The target is an HTH cro/C1-type domain-containing protein from Cyanobacteriota.

Target sequence: MSIHKQIINQPEIGQFIYEIRLVMGLTQEELAIILGVTLPTVNRWENGHNKPSKLAVQQIEVLVEKLGEKGQKILAKYHLAT

Starting minibinder sequence: EEEEEEELRRAARRMAIIAALDYLRGDGPSPNARRRLTYLFRYLRAPAEGGDPEARRKVAALLQ

Co-folded model of the target and the binder:
Amino acid sequence: MSIHKQIINQPEIGQFIYEIRLVMGLTQEELAIILGVTLPTVNRWENGHNKPSKLAVQQIEVLVEKLGEKGQKILAKYHLAT
Amino acid sequence: EEEEEEELRRAARRMAIIAALDYLRGDGPSPNARRRLTYLFRYLRAPAEGGDPEARRKVAALLQ
Repeated sequence: MSIHKQIINQPEIGQFIYEIRLVMGLTQEELAIILGVTLPTVNRWENGHNKPSKLAVQQIEVLVEKLGEKGQKILAKYHLAT
Repeated sequence: EEEEEEELRRAARRMAIIAALDYLRGDGPSPNARRRLTYLFRYLRAPAEGGDPEARRKVAALLQ
């Protein structure tokens, strides 16, 4: 098995963030509020224009962990876990 | 003093995450989870000065 690229370095991280947000039932603004960033920042992440900071990635990982099985299903879908 | 307000906002963000997960994805979301989520977002969305004093008071009480 070859080493897969890290989630934070993939264009797929934007799609991943989008799916996490939808599962939580949040708007982009609400996700931005939770993460302590601006609405345009979340929008740029989801559209693949910017990569999230290390801190933001850590916060997103916490969300995935708290989602339990639903978060693990999304993670497996993208093959983003190391 | 200023750091205490910043800490309240950070705690409110963490609680909003928990409430959202409990309300939307929990095995038995309570009506209180929806109410908590509503005023947590009201507090976080409003500016700190002159924002939503009722929401701030409720968030502060929740986090006691």

All structures and binding outcomes below were computed, and none was measured.

Round 1 mutated the binder's arginine 13 to tyrosine, leucine 24 to asparagine and arginine 25 to tyrosine, which was predicted to be deleterious. Arg13 had rested against the target's Ile33, Ile34 and Gly36, and Leu24 against its Met24, while Arg25 had no stable partner. The variant could not be placed reliably, so the starting design remained the current lead.

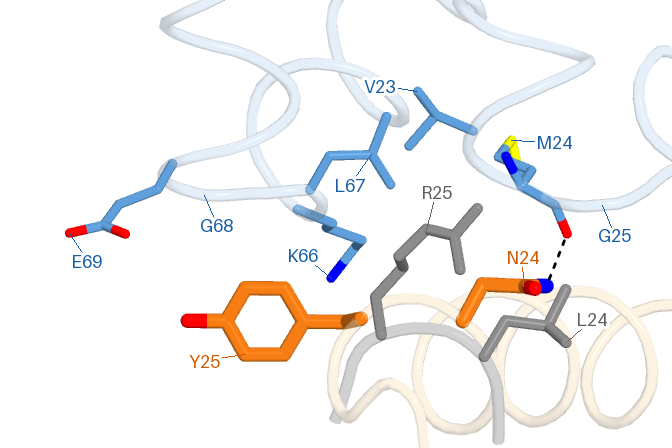
Leucine 24 to asparagine and arginine 25 to tyrosine near the target's Met24 and Lys66, with old side chains gray, new ones orange and target residues blue. In every panel, a dashed line is a polar contact in that particular model; some don't hold up in repeat predictions, and the text doesn't count them.

Round 2 combined alanine 20 to valine, leucine 21 to isoleucine, arginine 25 to valine and alanine 48 to proline. The set was predicted to be beneficial and became the current lead. On the binder's first helix, Val20 sat against the target's Met24, which alanine had only grazed. Ile21 kept leucine's contacts with the target's Lys66 and Leu67, and Val25 reached its Lys70. Pro48, in a loop, had no lasting contact. Fuller nonpolar packing plausibly helped, though no mutation was tested alone.

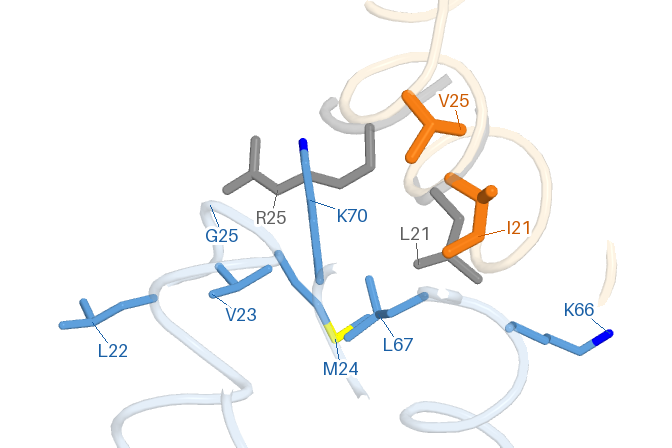
Leucine 21 to isoleucine and arginine 25 to valine beside the target's Lys66, Leu67 and Lys70.

Round 3 tried valine 20 to leucine, aspartate 22 to arginine, arginine 36 to methionine and alanine 46 to threonine. These were predicted to be strongly deleterious, and no dependable complex emerged. Only Val20 had been touching the target, at Met24, so the longer leucine may have crowded that spot.

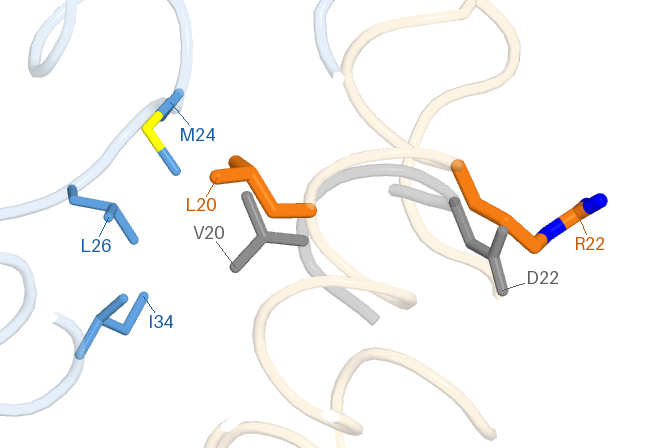
Valine 20 to leucine and aspartate 22 to arginine, overlaid on the earlier pose near the target's Met24, Leu26 and Ile34.

In round 4, leucine 24 to tyrosine with leucine 44 to asparagine was predicted to be highly deleterious. Leu24 had lain against the target's Val23 and Met24, and Leu44, on the binder's second helix, against its Ile33. The binding mode became uncertain, perhaps from added bulk at one site or a polar amide facing a greasy surface at the other.

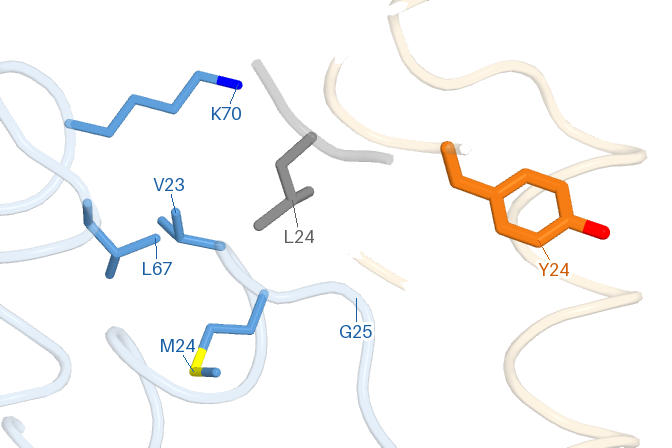
Leucine 24 to tyrosine, overlaid on the earlier pose near the target's Val23 and Met24.

Round 5 changed leucine 24 to isoleucine, phenylalanine 41 to serine, leucine 44 to valine and arginine 45 to lysine. The prediction was severely deleterious, with no trustworthy placement. Phe41 had covered the target's Leu26, Glu30, Ile33 and Ile34, which a small polar serine could hardly do. Arg45 had formed a salt bridge with the target's Glu29, and both leucines had also made contact, so the blame could not be assigned.

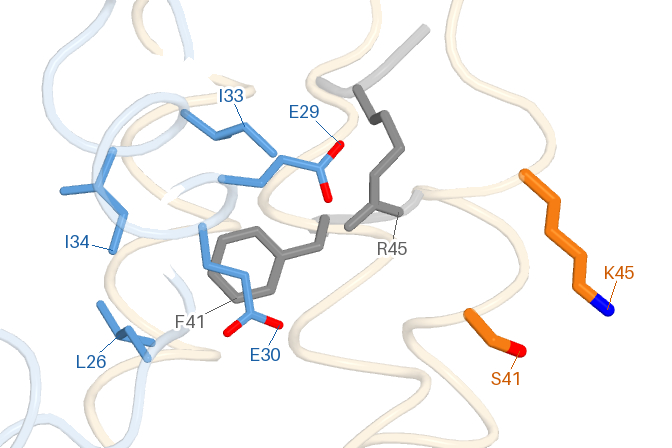
Phenylalanine 41 to serine and arginine 45 to lysine, overlaid on the earlier pose by the target's Glu29, Ile33 and Ile34.

Round 6 paired leucine 24 to phenylalanine with leucine 44 to tryptophan, and was predicted to be very deleterious. No credible arrangement replaced the leucines' contacts with the target's Val23, Met24 and Ile33. Both replacements were hydrophobic, which suggested a problem of size or shape.

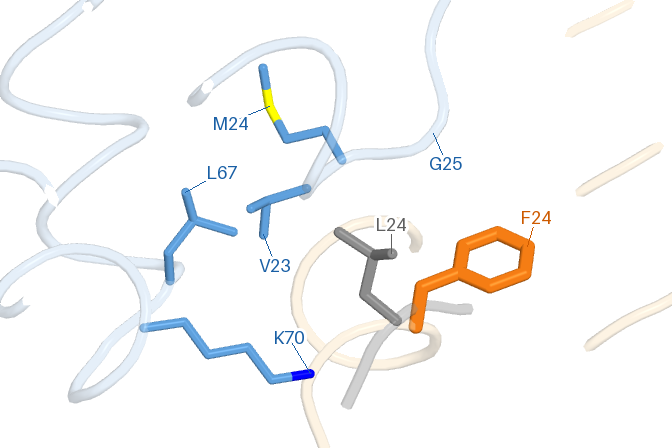
Leucine 24 to phenylalanine near the target's Val23, Met24 and Lys70.

Round 7 brought glutamate 1 to glycine and leucine 24 to alanine. Predicted to be strongly beneficial, the pair became the current lead. Ala24 gave up leucine's packing on the target's Val23 and Met24 and made a backbone hydrogen bond to its Lys70. The binder's Ile17 also lost contact with the target's Leu63 and Lys66. Position 1 had no steady contact either way, so the likelier explanation was that a small residue at 24 let the helix settle into a better position.

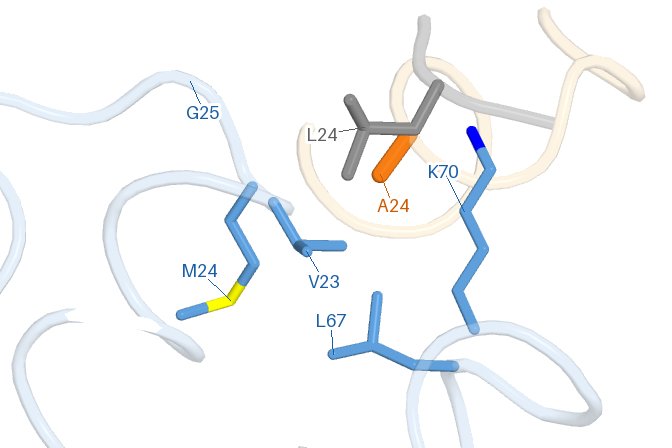
Leucine 24 to alanine beside the target's Val23, Met24 and Lys70.

In round 8, glutamate 2 to proline, isoleucine 17 to threonine and arginine 34 to alanine were together predicted to be beneficial, and were carried forward. The binder's positions 2 and 34 stayed off the interface. Thr17, smaller than isoleucine but similarly branched, still leaned on the target's Ile34. The binder's Arg13 gained a hydrogen bond to the backbone of the target's Ile33, possibly contributing to the gain.

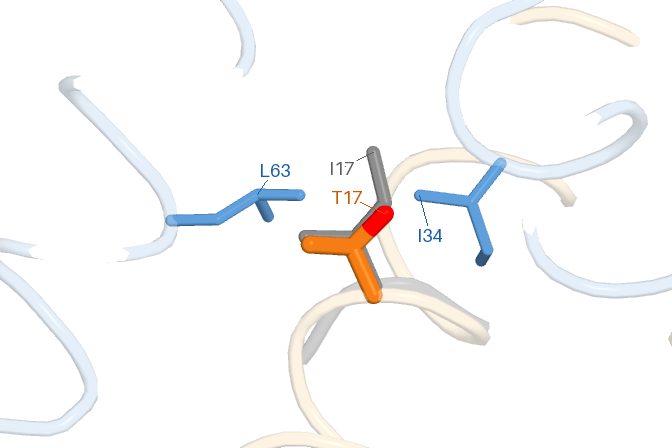
Isoleucine 17 to threonine near the target's Ile34 and Leu63.

Round 9 made arginine 13 to glutamine, alanine 24 to valine, valine 25 to isoleucine and leucine 44 to phenylalanine. This was predicted to be sharply deleterious and left the pose unresolved. Glutamine may have been too short for Arg13's hydrogen bond. The other mutations added bulk where the binder already met the target's Lys70, Leu67 and Ile33, respectively.

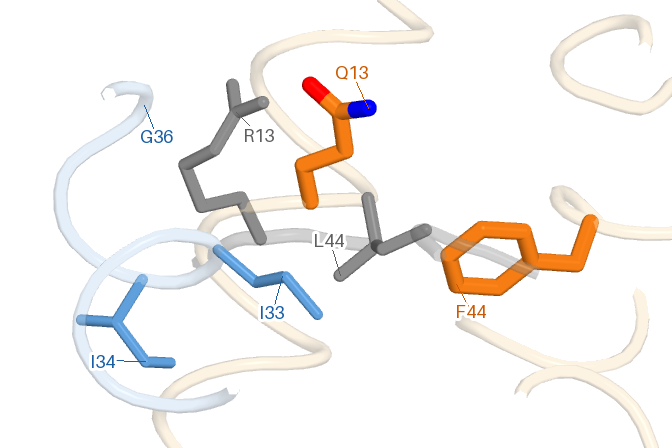
Arginine 13 to glutamine and leucine 44 to phenylalanine, overlaid on the earlier pose near the target's Ile33 and Ile34.

Round 10 tested isoleucine 21 to valine and arginine 45 to lysine. The pair was predicted to be strongly deleterious, with no reliable docking. Ile21 had pressed against the target's Lys66 and Leu67, and valine is a carbon shorter. Lysine keeps the charge that paired with the target's Glu29, but lacks arginine's broad hydrogen-bonding tip. Either conservative swap could have been responsible.

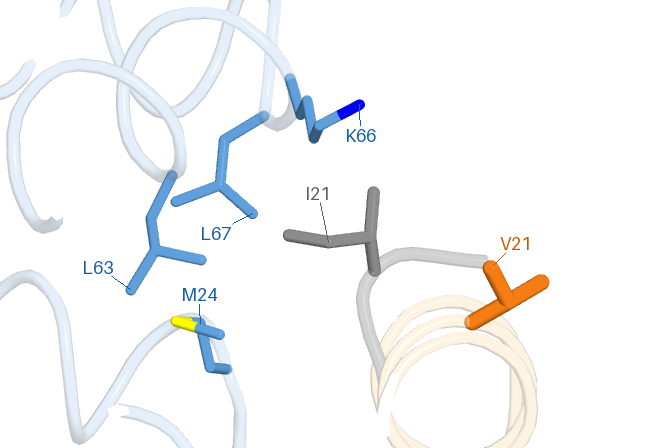
Isoleucine 21 to valine, overlaid on the earlier pose beside the target's Lys66 and Leu67.

For round 11, tyrosine 39 to methionine and alanine 46 to serine were predicted to be neutral and were not kept. Neither position, on the second helix and the following loop, engaged the target before or after.

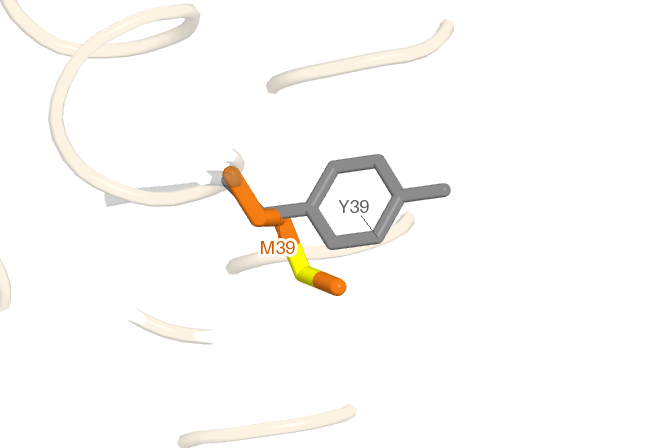
Tyrosine 39 to methionine, with no target residue close enough to draw.

Round 12, valine 20 to alanine with phenylalanine 41 to proline, was predicted to be heavily deleterious. Val20 had touched the target's Met24 and Leu26, and Phe41 its Glu30, Ile33 and Ile34. The complex became ill-defined, probably because nonpolar surface was removed, and proline may also have distorted the second helix.

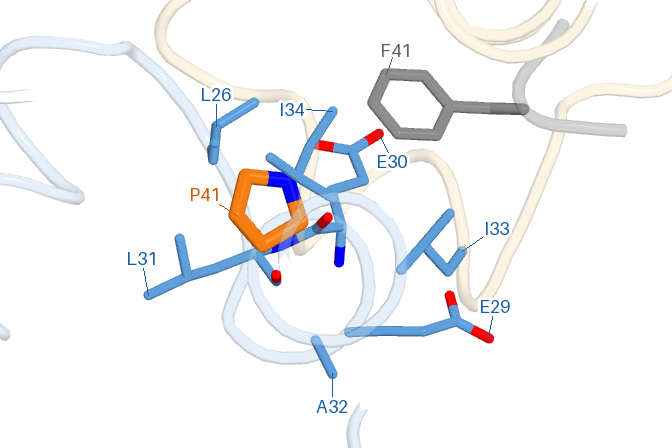
Phenylalanine 41 to proline, overlaid on the earlier pose near the target's Glu30, Ile33 and Ile34.

Round 13 introduced arginine 13 to leucine, alanine 16 to glycine, phenylalanine 41 to glutamate and leucine 44 to isoleucine. The predicted effect was severely deleterious, with no convincing pose. All these positions had faced the target's Ile33 or Ile34, though Ala16 only faintly. Leucine has no side-chain hydrogen bond donor, glycine tends to weaken helices, and glutamate would bring negative charge to a greasy patch beside the target's Glu30. Any of these could have mattered.

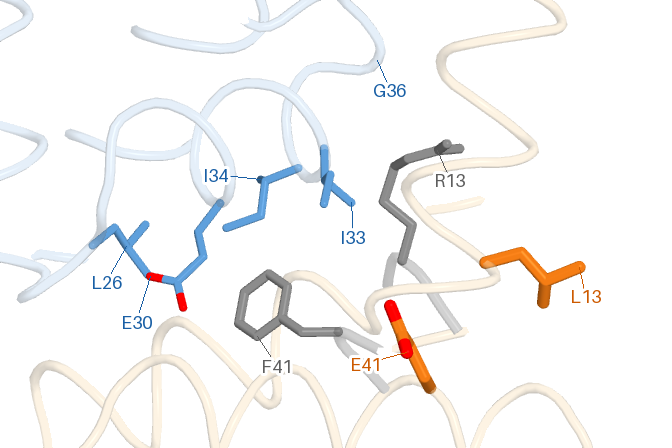
Arginine 13 to leucine and phenylalanine 41 to glutamate near the target's Glu30, Ile33 and Ile34.

In round 14, isoleucine 18 to aspartate and aspartate 22 to lysine were predicted to be beneficial, and this variant became the current lead. Neither first-helix position had held a steady contact. Asp18 now formed a salt bridge with the target's Lys66, while the binder's Ile21 lost touch with the target's Leu67. Lys22 stayed clear of the target but, a turn from Asp18, might have stabilized the helix.

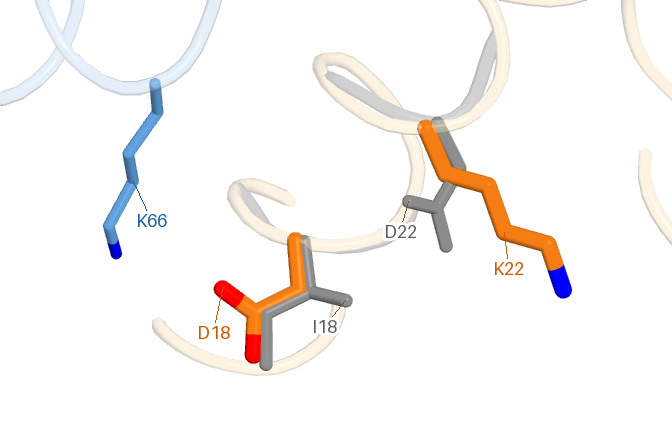
Isoleucine 18 to aspartate and aspartate 22 to lysine near the target's Lys66.

Round 15 applied valine 25 to threonine and phenylalanine 41 to alanine, which was predicted to be highly deleterious. The variant had no well-defined position on the target. Threonine put a hydroxyl where Val25 had met the target's Leu67, and alanine probably left the patch around its Leu26, Ile33 and Ile34 uncovered.

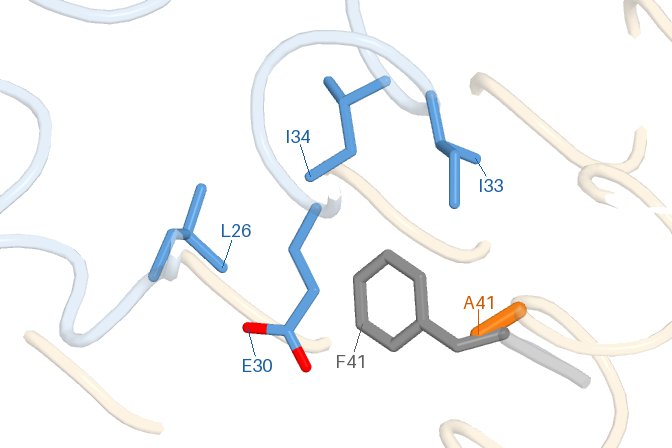
Phenylalanine 41 to alanine by the target's Leu26, Glu30, Ile33 and Ile34.

Round 16 took glutamate 6 to arginine and aspartate 27 to glycine. The prediction was neutral, and the current lead stood. Both sites, one helical and one in a loop, remained out of steady contact with the target.

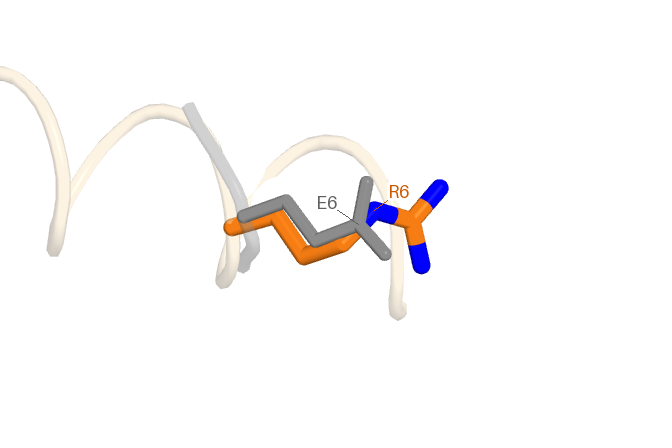
Glutamate 6 to arginine, with no target residue in drawing range.

In round 17, arginine 10 to glutamate with alanine 16 to leucine was predicted to be neutral and was set aside. Position 10 stayed off the interface, while Leu16 rested on the target's Ile34, which alanine had merely brushed. The binder's Val20 and Arg45 also picked up the target's Ile34 and Ile33, respectively. The contacts did not explain why this extra packing brought no gain.

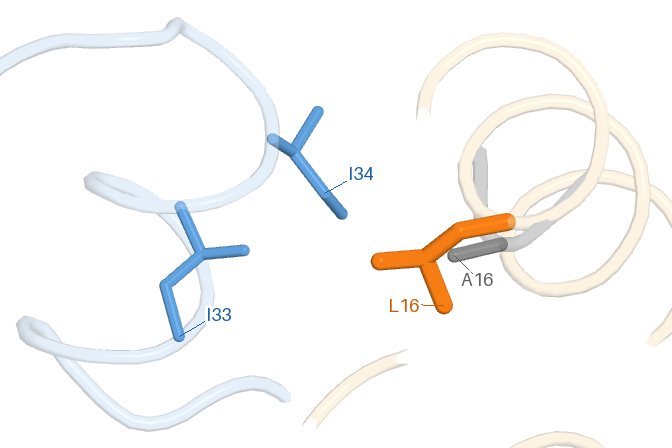
Alanine 16 to leucine beside the target's Ile33 and Ile34.

Round 18 mutated threonine 17 to histidine and alanine 24 to arginine, a pair predicted to be strongly deleterious. His17 kept threonine's contact with the target's Ile34, hydrogen-bonded to that residue's backbone and reached its Leu63. Arg24 traded the bond to the target's Lys70 for one to its Gly25 backbone and a salt bridge with its Glu30. The new contacts looked attractive, but the larger side chains may have displaced the helix from a better fit.

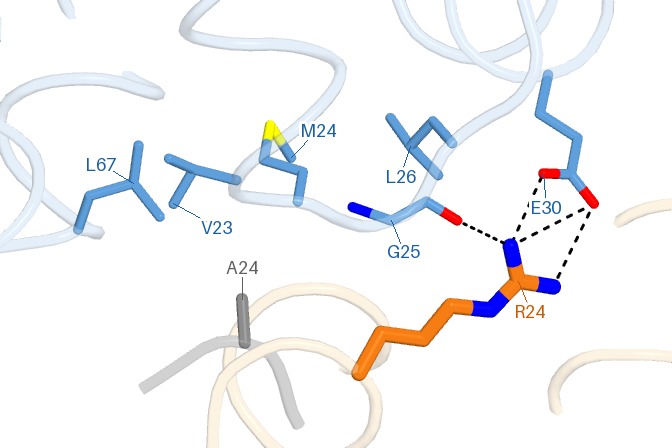
Alanine 24 to arginine near the target's Gly25 and Glu30.

Round 19 combined glycine 1 to serine, glutamate 6 to arginine, methionine 15 to arginine and glycine 51 to proline. They were predicted to be neutral and were not adopted. None of the positions engaged the target before or after. The binder's Asp18 lost its salt bridge to the target's Lys66, suggesting that this bond was not essential.

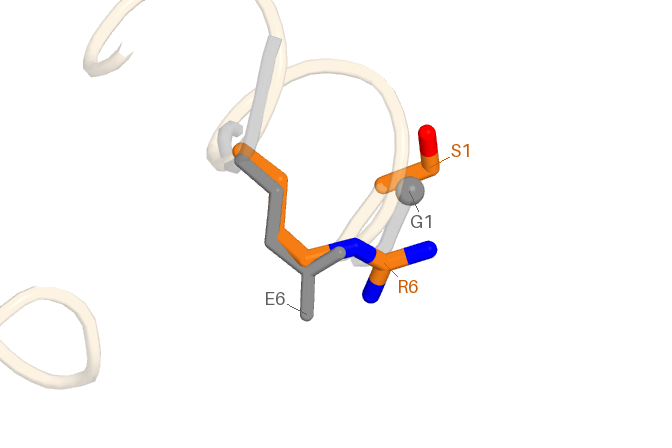
Glycine 1 to serine and glutamate 6 to arginine, with no target residue near enough to show.

The best design was the one from round 14, carrying the mutations of rounds 2, 7, 8 and 14. It had a confidently modelled interface and was predicted to be a large improvement on the start.

Final sequence: GPEEEEELRRAARRMATDAVIKYAVGDGPSPNAARRLTYLFRYLRAPPEGGDPEARRKVAALLQ

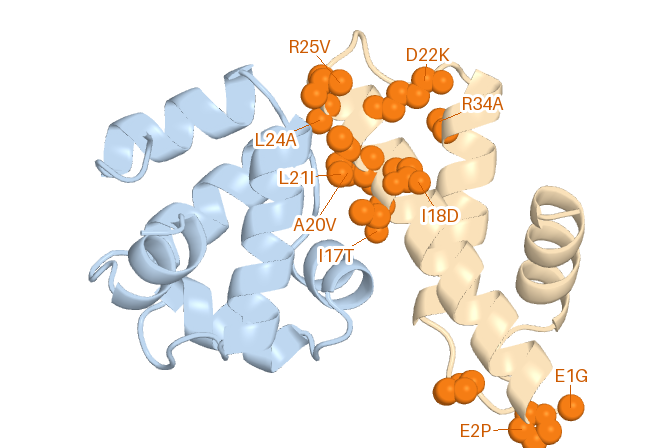
The final complex, with the target pale blue, the binder pale orange and side chains that differ from the start as orange spheres.

Mutations always came in groups, so the preferences at single positions are inferences. The predictions favored two binder helices covering the target's nonpolar patches. On the second helix, that meant aromatic Phe41 over the target's Leu26, Glu30, Ile33 and Ile34, Leu44 on its Ile33, and Arg45 paired with its Glu29.

On the first helix, they favored compact side chains: Thr17 on the target's Ile34, Val20 on its Met24 and Leu26, Ile21 on its Lys66 and Val25 on its Leu67. A small Ala24 went with a backbone hydrogen bond to the target's Lys70. Polar support came from Arg13 reaching the backbone of the target's Ile33 and, less critically, Asp18 pairing with its Lys66.

The predictions argued against anything larger than alanine at binder position 24, losing the ring at 41, resizing Val20, shortening Ile21, or replacing Arg13, Leu44 or Arg45. Extra contacts alone did not reliably improve the predicted binding.